NirD is the small subunit of a nitrite reductase from the Bacillaceae. The site considered here combines several strand residues with the loops around them, and the binder is a helical miniprotein of 84 residues. All structures and binding outcomes below are computed predictions, not measurements.

Target sequence: MKQTIDSQLTKLSSLEELPVQVGKNIVVGDHDLAVFRLQNGQVKAVENKCPHKQGPLAEGMISGEYVFCPLHDWKIDLTTGDVQKPDDGCVRAYPVKVIDGEVYIEL

Starting binder: GVSVEEFAEEIVRRGPRTVEEIYRVIRDWLLENGIVSEEDIRRHPRMMREFLEDIEKERDDGRILRRLALYLRWWVRRYRRRNQ

The site includes M61, S63, F68 and D73 on the target's strands, and Q21, V22 and P70 in its loops. The binder faces it mainly with helices 4 and 5.

## E50S

In helix 4 of the binder, E50 rests against target F68 and forms a salt bridge with K75. The E50S mutant outperforms the starting design in silico and becomes the parent sequence. Serine keeps the F68 contact and trades the salt bridge for a hydrogen bond to target S63, suggesting that a short polar group suits these strands.

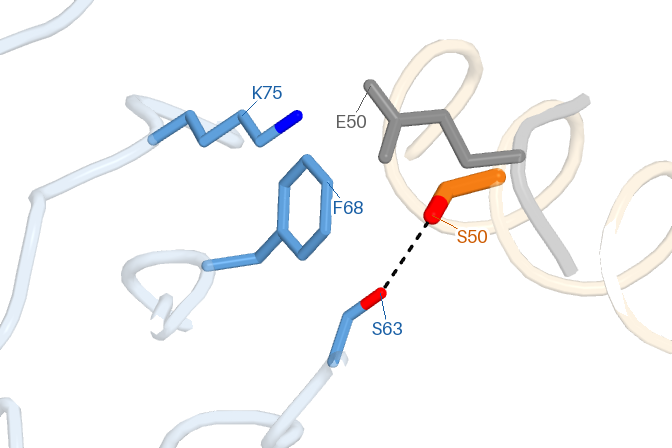
E50S beside target S63, F68 and K75, with the old side chain gray, the new one orange and target residues blue. These views use one predicted model apiece and draw its polar contacts as dashes; some don't hold up in repeat predictions, and the text doesn't count them.

## R43A and M47Y

Binder R43, in helix 3, only grazes target L71, H72 and D73, whereas M47, in helix 4, lies against M61 and F68 and makes a backbone hydrogen bond to D73. With R43A and M47Y together, predicted affinity decreases sharply. No reliable pose emerges. A rigid tyrosine may not fit where flexible methionine does, although neither swap is tested alone.

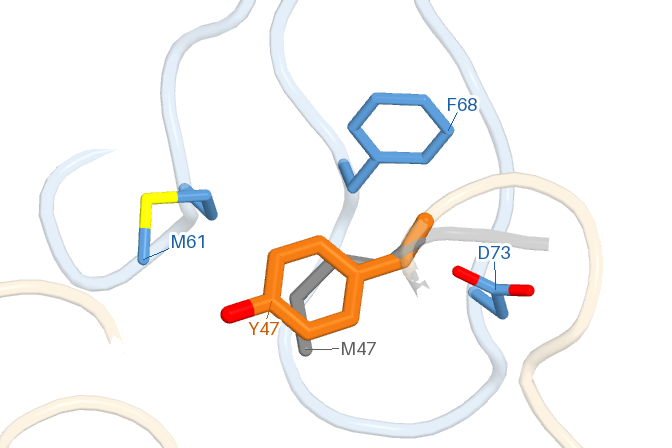
M47Y with target M61, F68 and D73.

## P45G

P45G replaces a helix 4 proline that brushes target D73. Predicted binding is essentially unchanged, and the parent sequence stays. Glycine makes a backbone hydrogen bond to D73, but contacts elsewhere are both gained and lost, perhaps cancelling out.

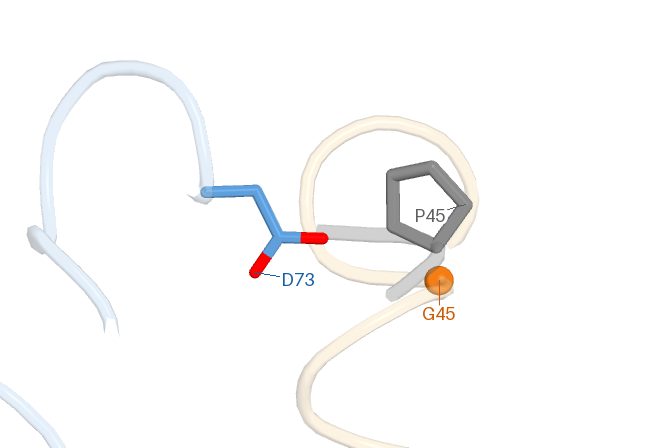
P45G with target D73.

## F51V

Binder F51, in helix 4, has no lasting contact with the target. F51V is predicted to boost binding and is carried forward. Valine packs against target M61, and binder R78 gains a hydrogen bond to the backbone of target P70. The smaller hydrophobic group probably fits beside the methionine more easily than the ring does.

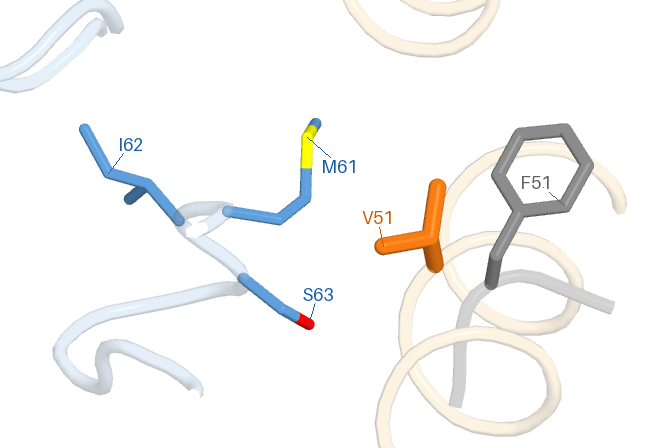
F51V with target M61, I62 and S63.

## I55V

One turn further along, I55V shortens a binder residue that makes no consistent target contact. Predicted affinity holds level, and the swap is not kept. Valine also stays clear of the target, which likely explains the indifference.

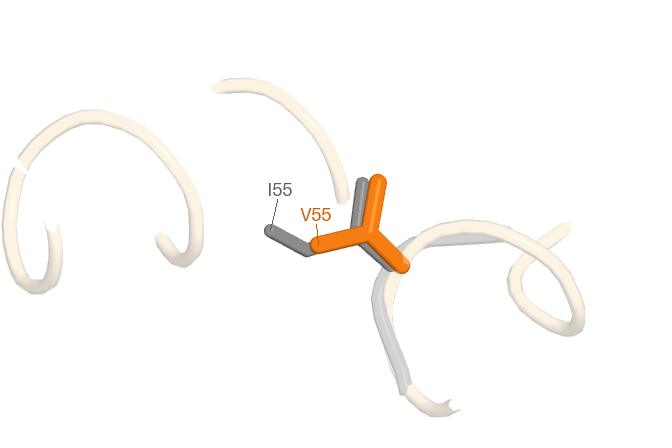
I55V, with no target residue near enough to draw.

## M47E and R78Y

This mutant pairs M47E, at the methionine touching target M61, F68 and D73, with R78Y, at the helix 5 arginine bonded to the target's P70 backbone. It underperforms the parent sequence in silico by a wide margin. The binder adopts a different pose, with E47 lacking stable contacts and Y78 lying against target K85 and P86. Placing a charge on a hydrophobic patch is a plausible cause, but the tyrosine may contribute.

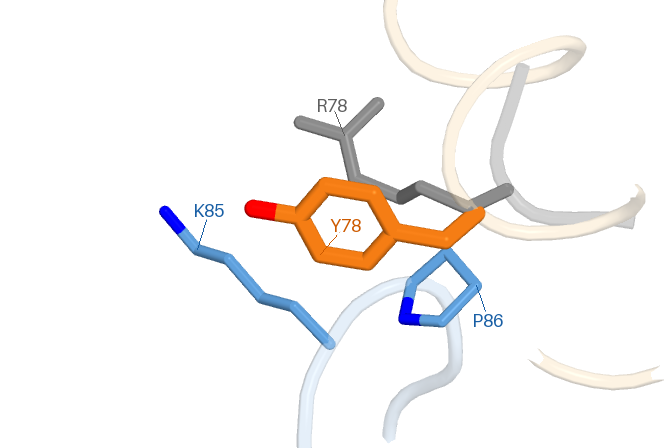
R78Y with target K85 and P86, the old binder laid onto the new pose.

## S50D and V51F

Binder S50 hydrogen-bonds to target S63 and touches F68, while V51 meets M61. Combining S50D with the reversion V51F is predicted to diminish binding greatly, and the binder cannot be placed with confidence. The reversion undoes an earlier gain, and aspartate may add the cost of burying a charge, though their shares are unknown.

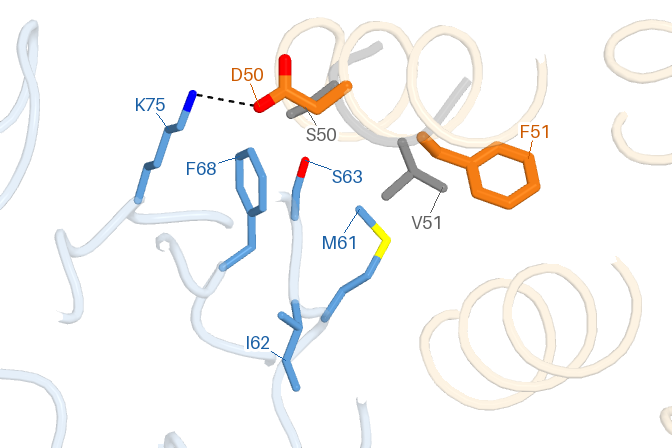
S50D and V51F with target M61, I62, S63, F68 and K75.

## Y71K and R78L

In helix 5, Y71K replaces a ring lightly touching target M61, and R78L removes the side chain bonded to the backbone of target P70. Predicted affinity decreases steeply, so the parent sequence stands. There is no dependable pose to inspect. Lysine may be a poor neighbour for M61, but the pair cannot be separated here.

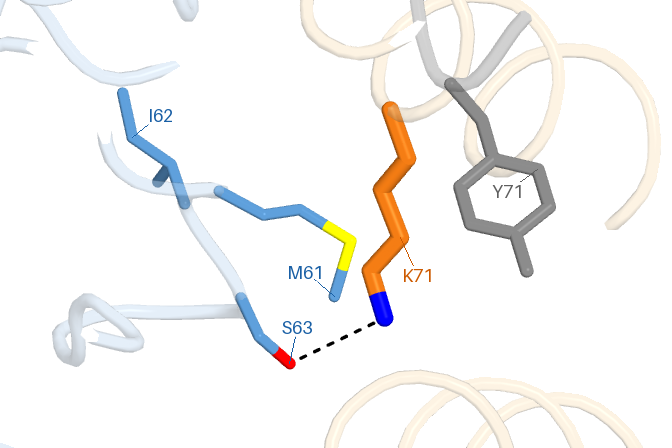
Y71K with target M61, I62 and S63.

## R67L and L70V

Also in helix 5, R67 scarcely reaches target Q39, and L70 leans on target Q21. The mutant carrying R67L and L70V outperforms the parent sequence in silico, and both swaps are kept. L67 now meets Q21, while V70 touches Q21, V22 and M61. Binder R66 gains contacts with target V20 and Q39, and binder S50 adds a backbone hydrogen bond to S63. Together, the swaps seem to seat the helix more closely against the target's loop.

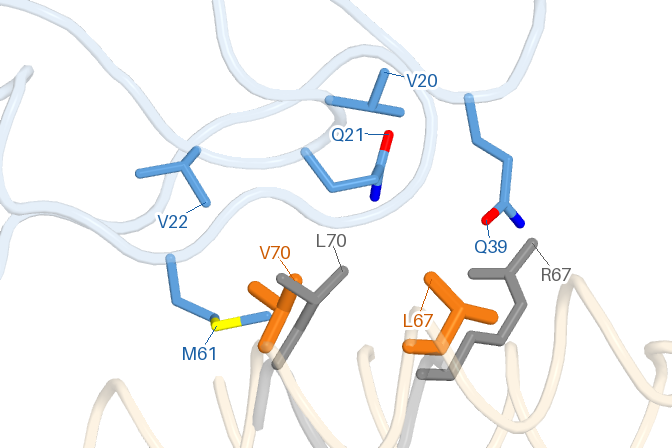
R67L and L70V with target V20, Q21, V22, Q39 and M61.

## V51S

V51S puts a small polar side chain where the binder's valine packs against target M61. The swap is predicted to diminish binding severely. Serine hardly reaches M61, and binder V70 loses its contact with target V22. Taken with the phenylalanine result, this suggests that position 51 needs a compact hydrophobic group.

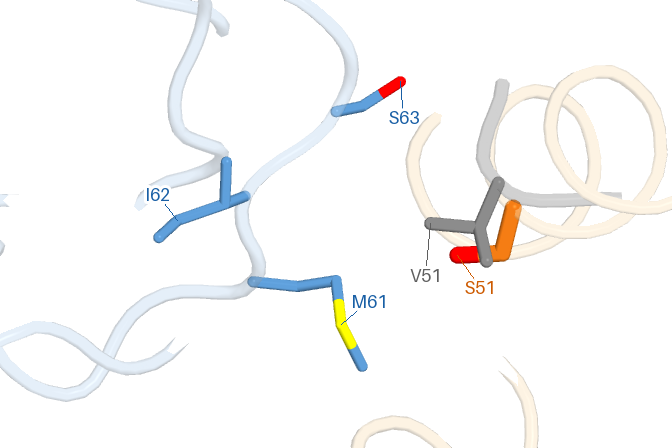
V51S with target M61, I62 and S63.

## H44N and D54L

Binder H44, in a loop, sits at the edge of target P70 and D73, and D54, in helix 4, hydrogen-bonds to target S63. With H44N and D54L, the mutant falls far short of the parent sequence in silico and yields no trustworthy pose. Leucine's side chain cannot hydrogen-bond to S63, which may explain the loss, although H44N cannot be excluded.

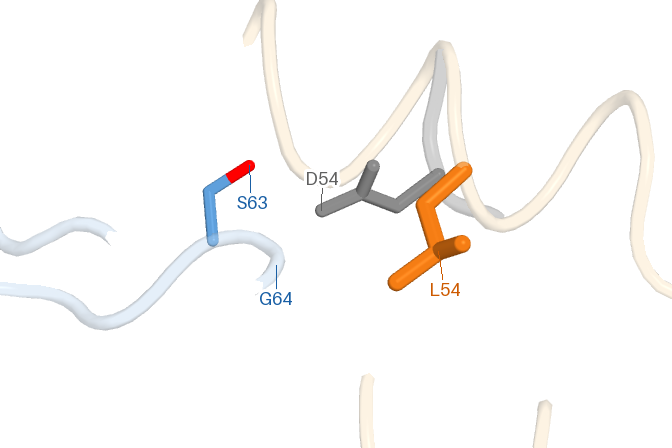
D54L with target S63 and G64, the mutant laid onto the earlier design's pose.

## R43E and V70Q

R43E reverses a binder charge at the fringe of target D73, while V70Q replaces the valine touching target Q21, V22 and M61. Predicted affinity decreases, and neither swap is kept. Glutamine hydrogen-bonds to Q21, and binder R81 gains a salt bridge with target E59. However, position 70 loses V22 and binder L67 loses Q21, so the new polar bonds may not repay the lost packing. The charge reversal could also matter.

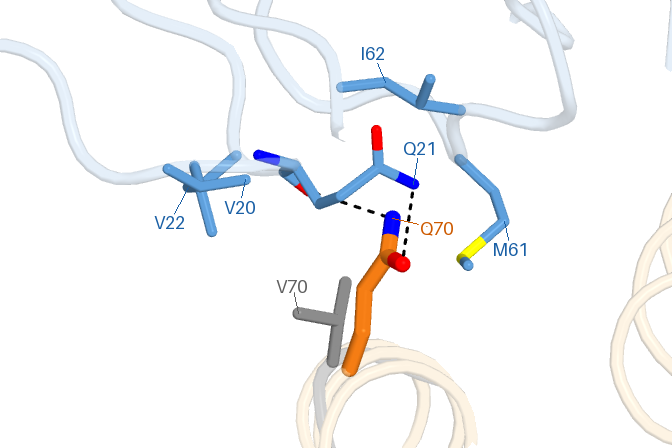
V70Q with target V20, Q21, V22, M61 and I62.

## R78Q

Binder R78 lies against target P70 and hydrogen-bonds to its backbone. R78Q leaves predicted affinity about where it was, and arginine is retained. Glutamine only skims P70, so these contacts appear dispensable. This hints that the other swaps mattered more in the two earlier pairs involving R78.

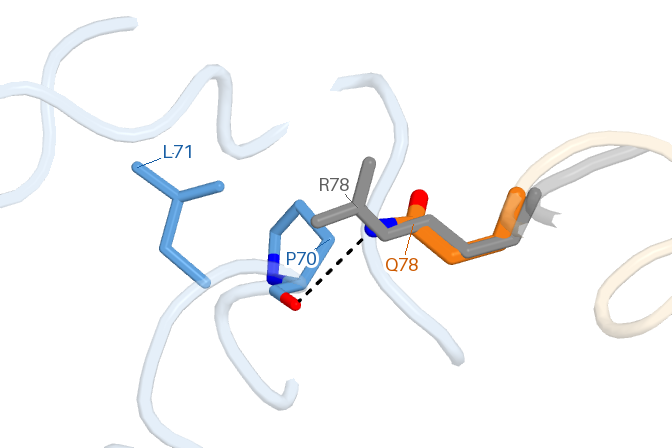
R78Q with target P70 and L71.

## R78K

R78K exchanges the same arginine, with its two contacts to target P70, for another long, positive side chain. The mutant matches the parent sequence in silico and is not adopted. Lysine reproduces both contacts, consistent with a tolerant position.

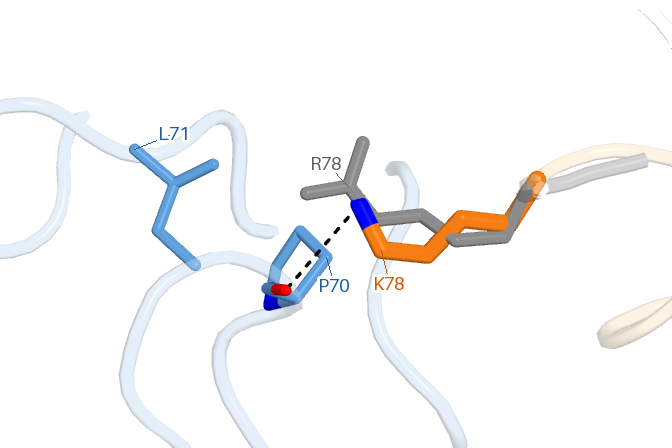
R78K with target P70 and L71.

## Y71R

In the parent sequence, binder Y71 now rests on target M61. Y71R is predicted to diminish binding substantially. Arginine still touches M61, but binder V70 no longer does, and S50 and R78 each lose a hydrogen bond to the target. The aromatic ring probably supports the surrounding packing in a way that a flexible, charged chain cannot, which also fits the mutant containing Y71K.

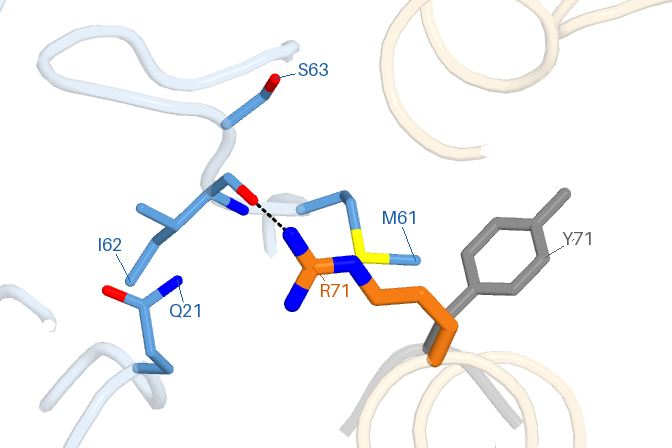
Y71R with target Q21, M61, I62 and S63.

## R43K

R43K conserves the charge of a binder residue that only just reaches target D73. Predicted binding shows no clear change, and the parent sequence is kept. Lysine is equally peripheral, which likely accounts for the result.

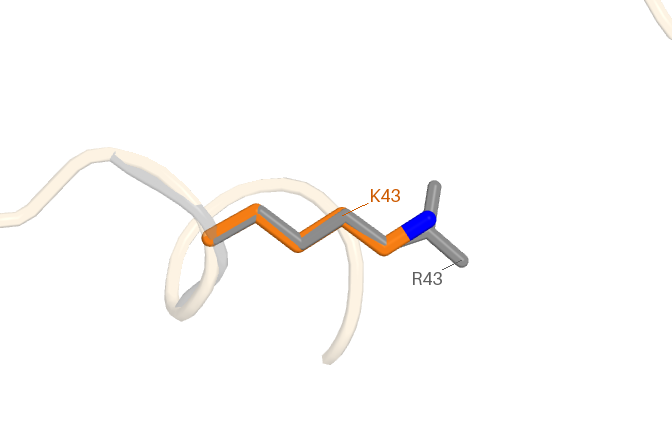
R43K, with no target residue near enough to draw.

## What the predictions favor

The best design carries E50S, F51V, R67L and L70V. It far outperforms the starting binder in silico, and its interface is modelled with confidence.

Final binder: GVSVEEFAEEIVRRGPRTVEEIYRVIRDWLLENGIVSEEDIRRHPRMMRSVLEDIEKERDDGRILRLLAVYLRWWVRRYRRRNQ

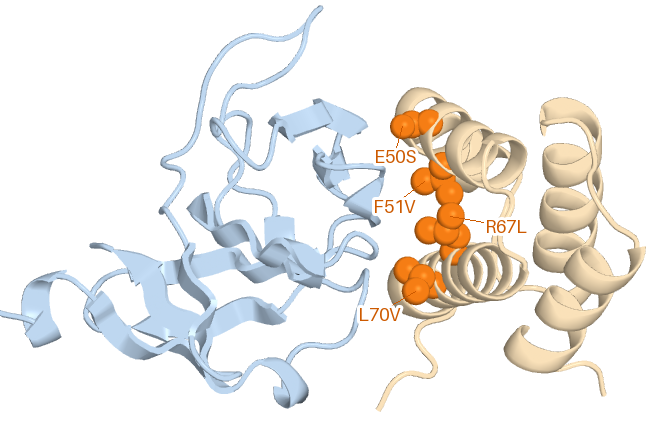
The final complex, with the target pale blue, the binder pale orange and side chains that differ from the start as orange spheres.

The predictions favor a hydrophobic cluster around target M61, supplied by binder M47, V51, V70, Y71 and W74. Position 51 does best with a compact nonpolar residue, and position 71 with its aromatic ring instead of a positive charge. Methionine at 47, which also covers target F68, and leucine at 67 with valine at 70, against the Q21 loop, are favored on the evidence of paired swaps. Binder W74 spans target M61 and P70 but is never varied.

Around this cluster, the preferred design has short polar side chains, S50 and D54, bonded to target S63, and an untested salt bridge from binder R46 to target D87. Binder positions 43, 45, 55 and 78 tolerate the single swaps tried. The predictions argue against charged or small polar residues facing M61, against a bulky ring at 51 and possibly 47, and against giving up close packing merely to add hydrogen bonds.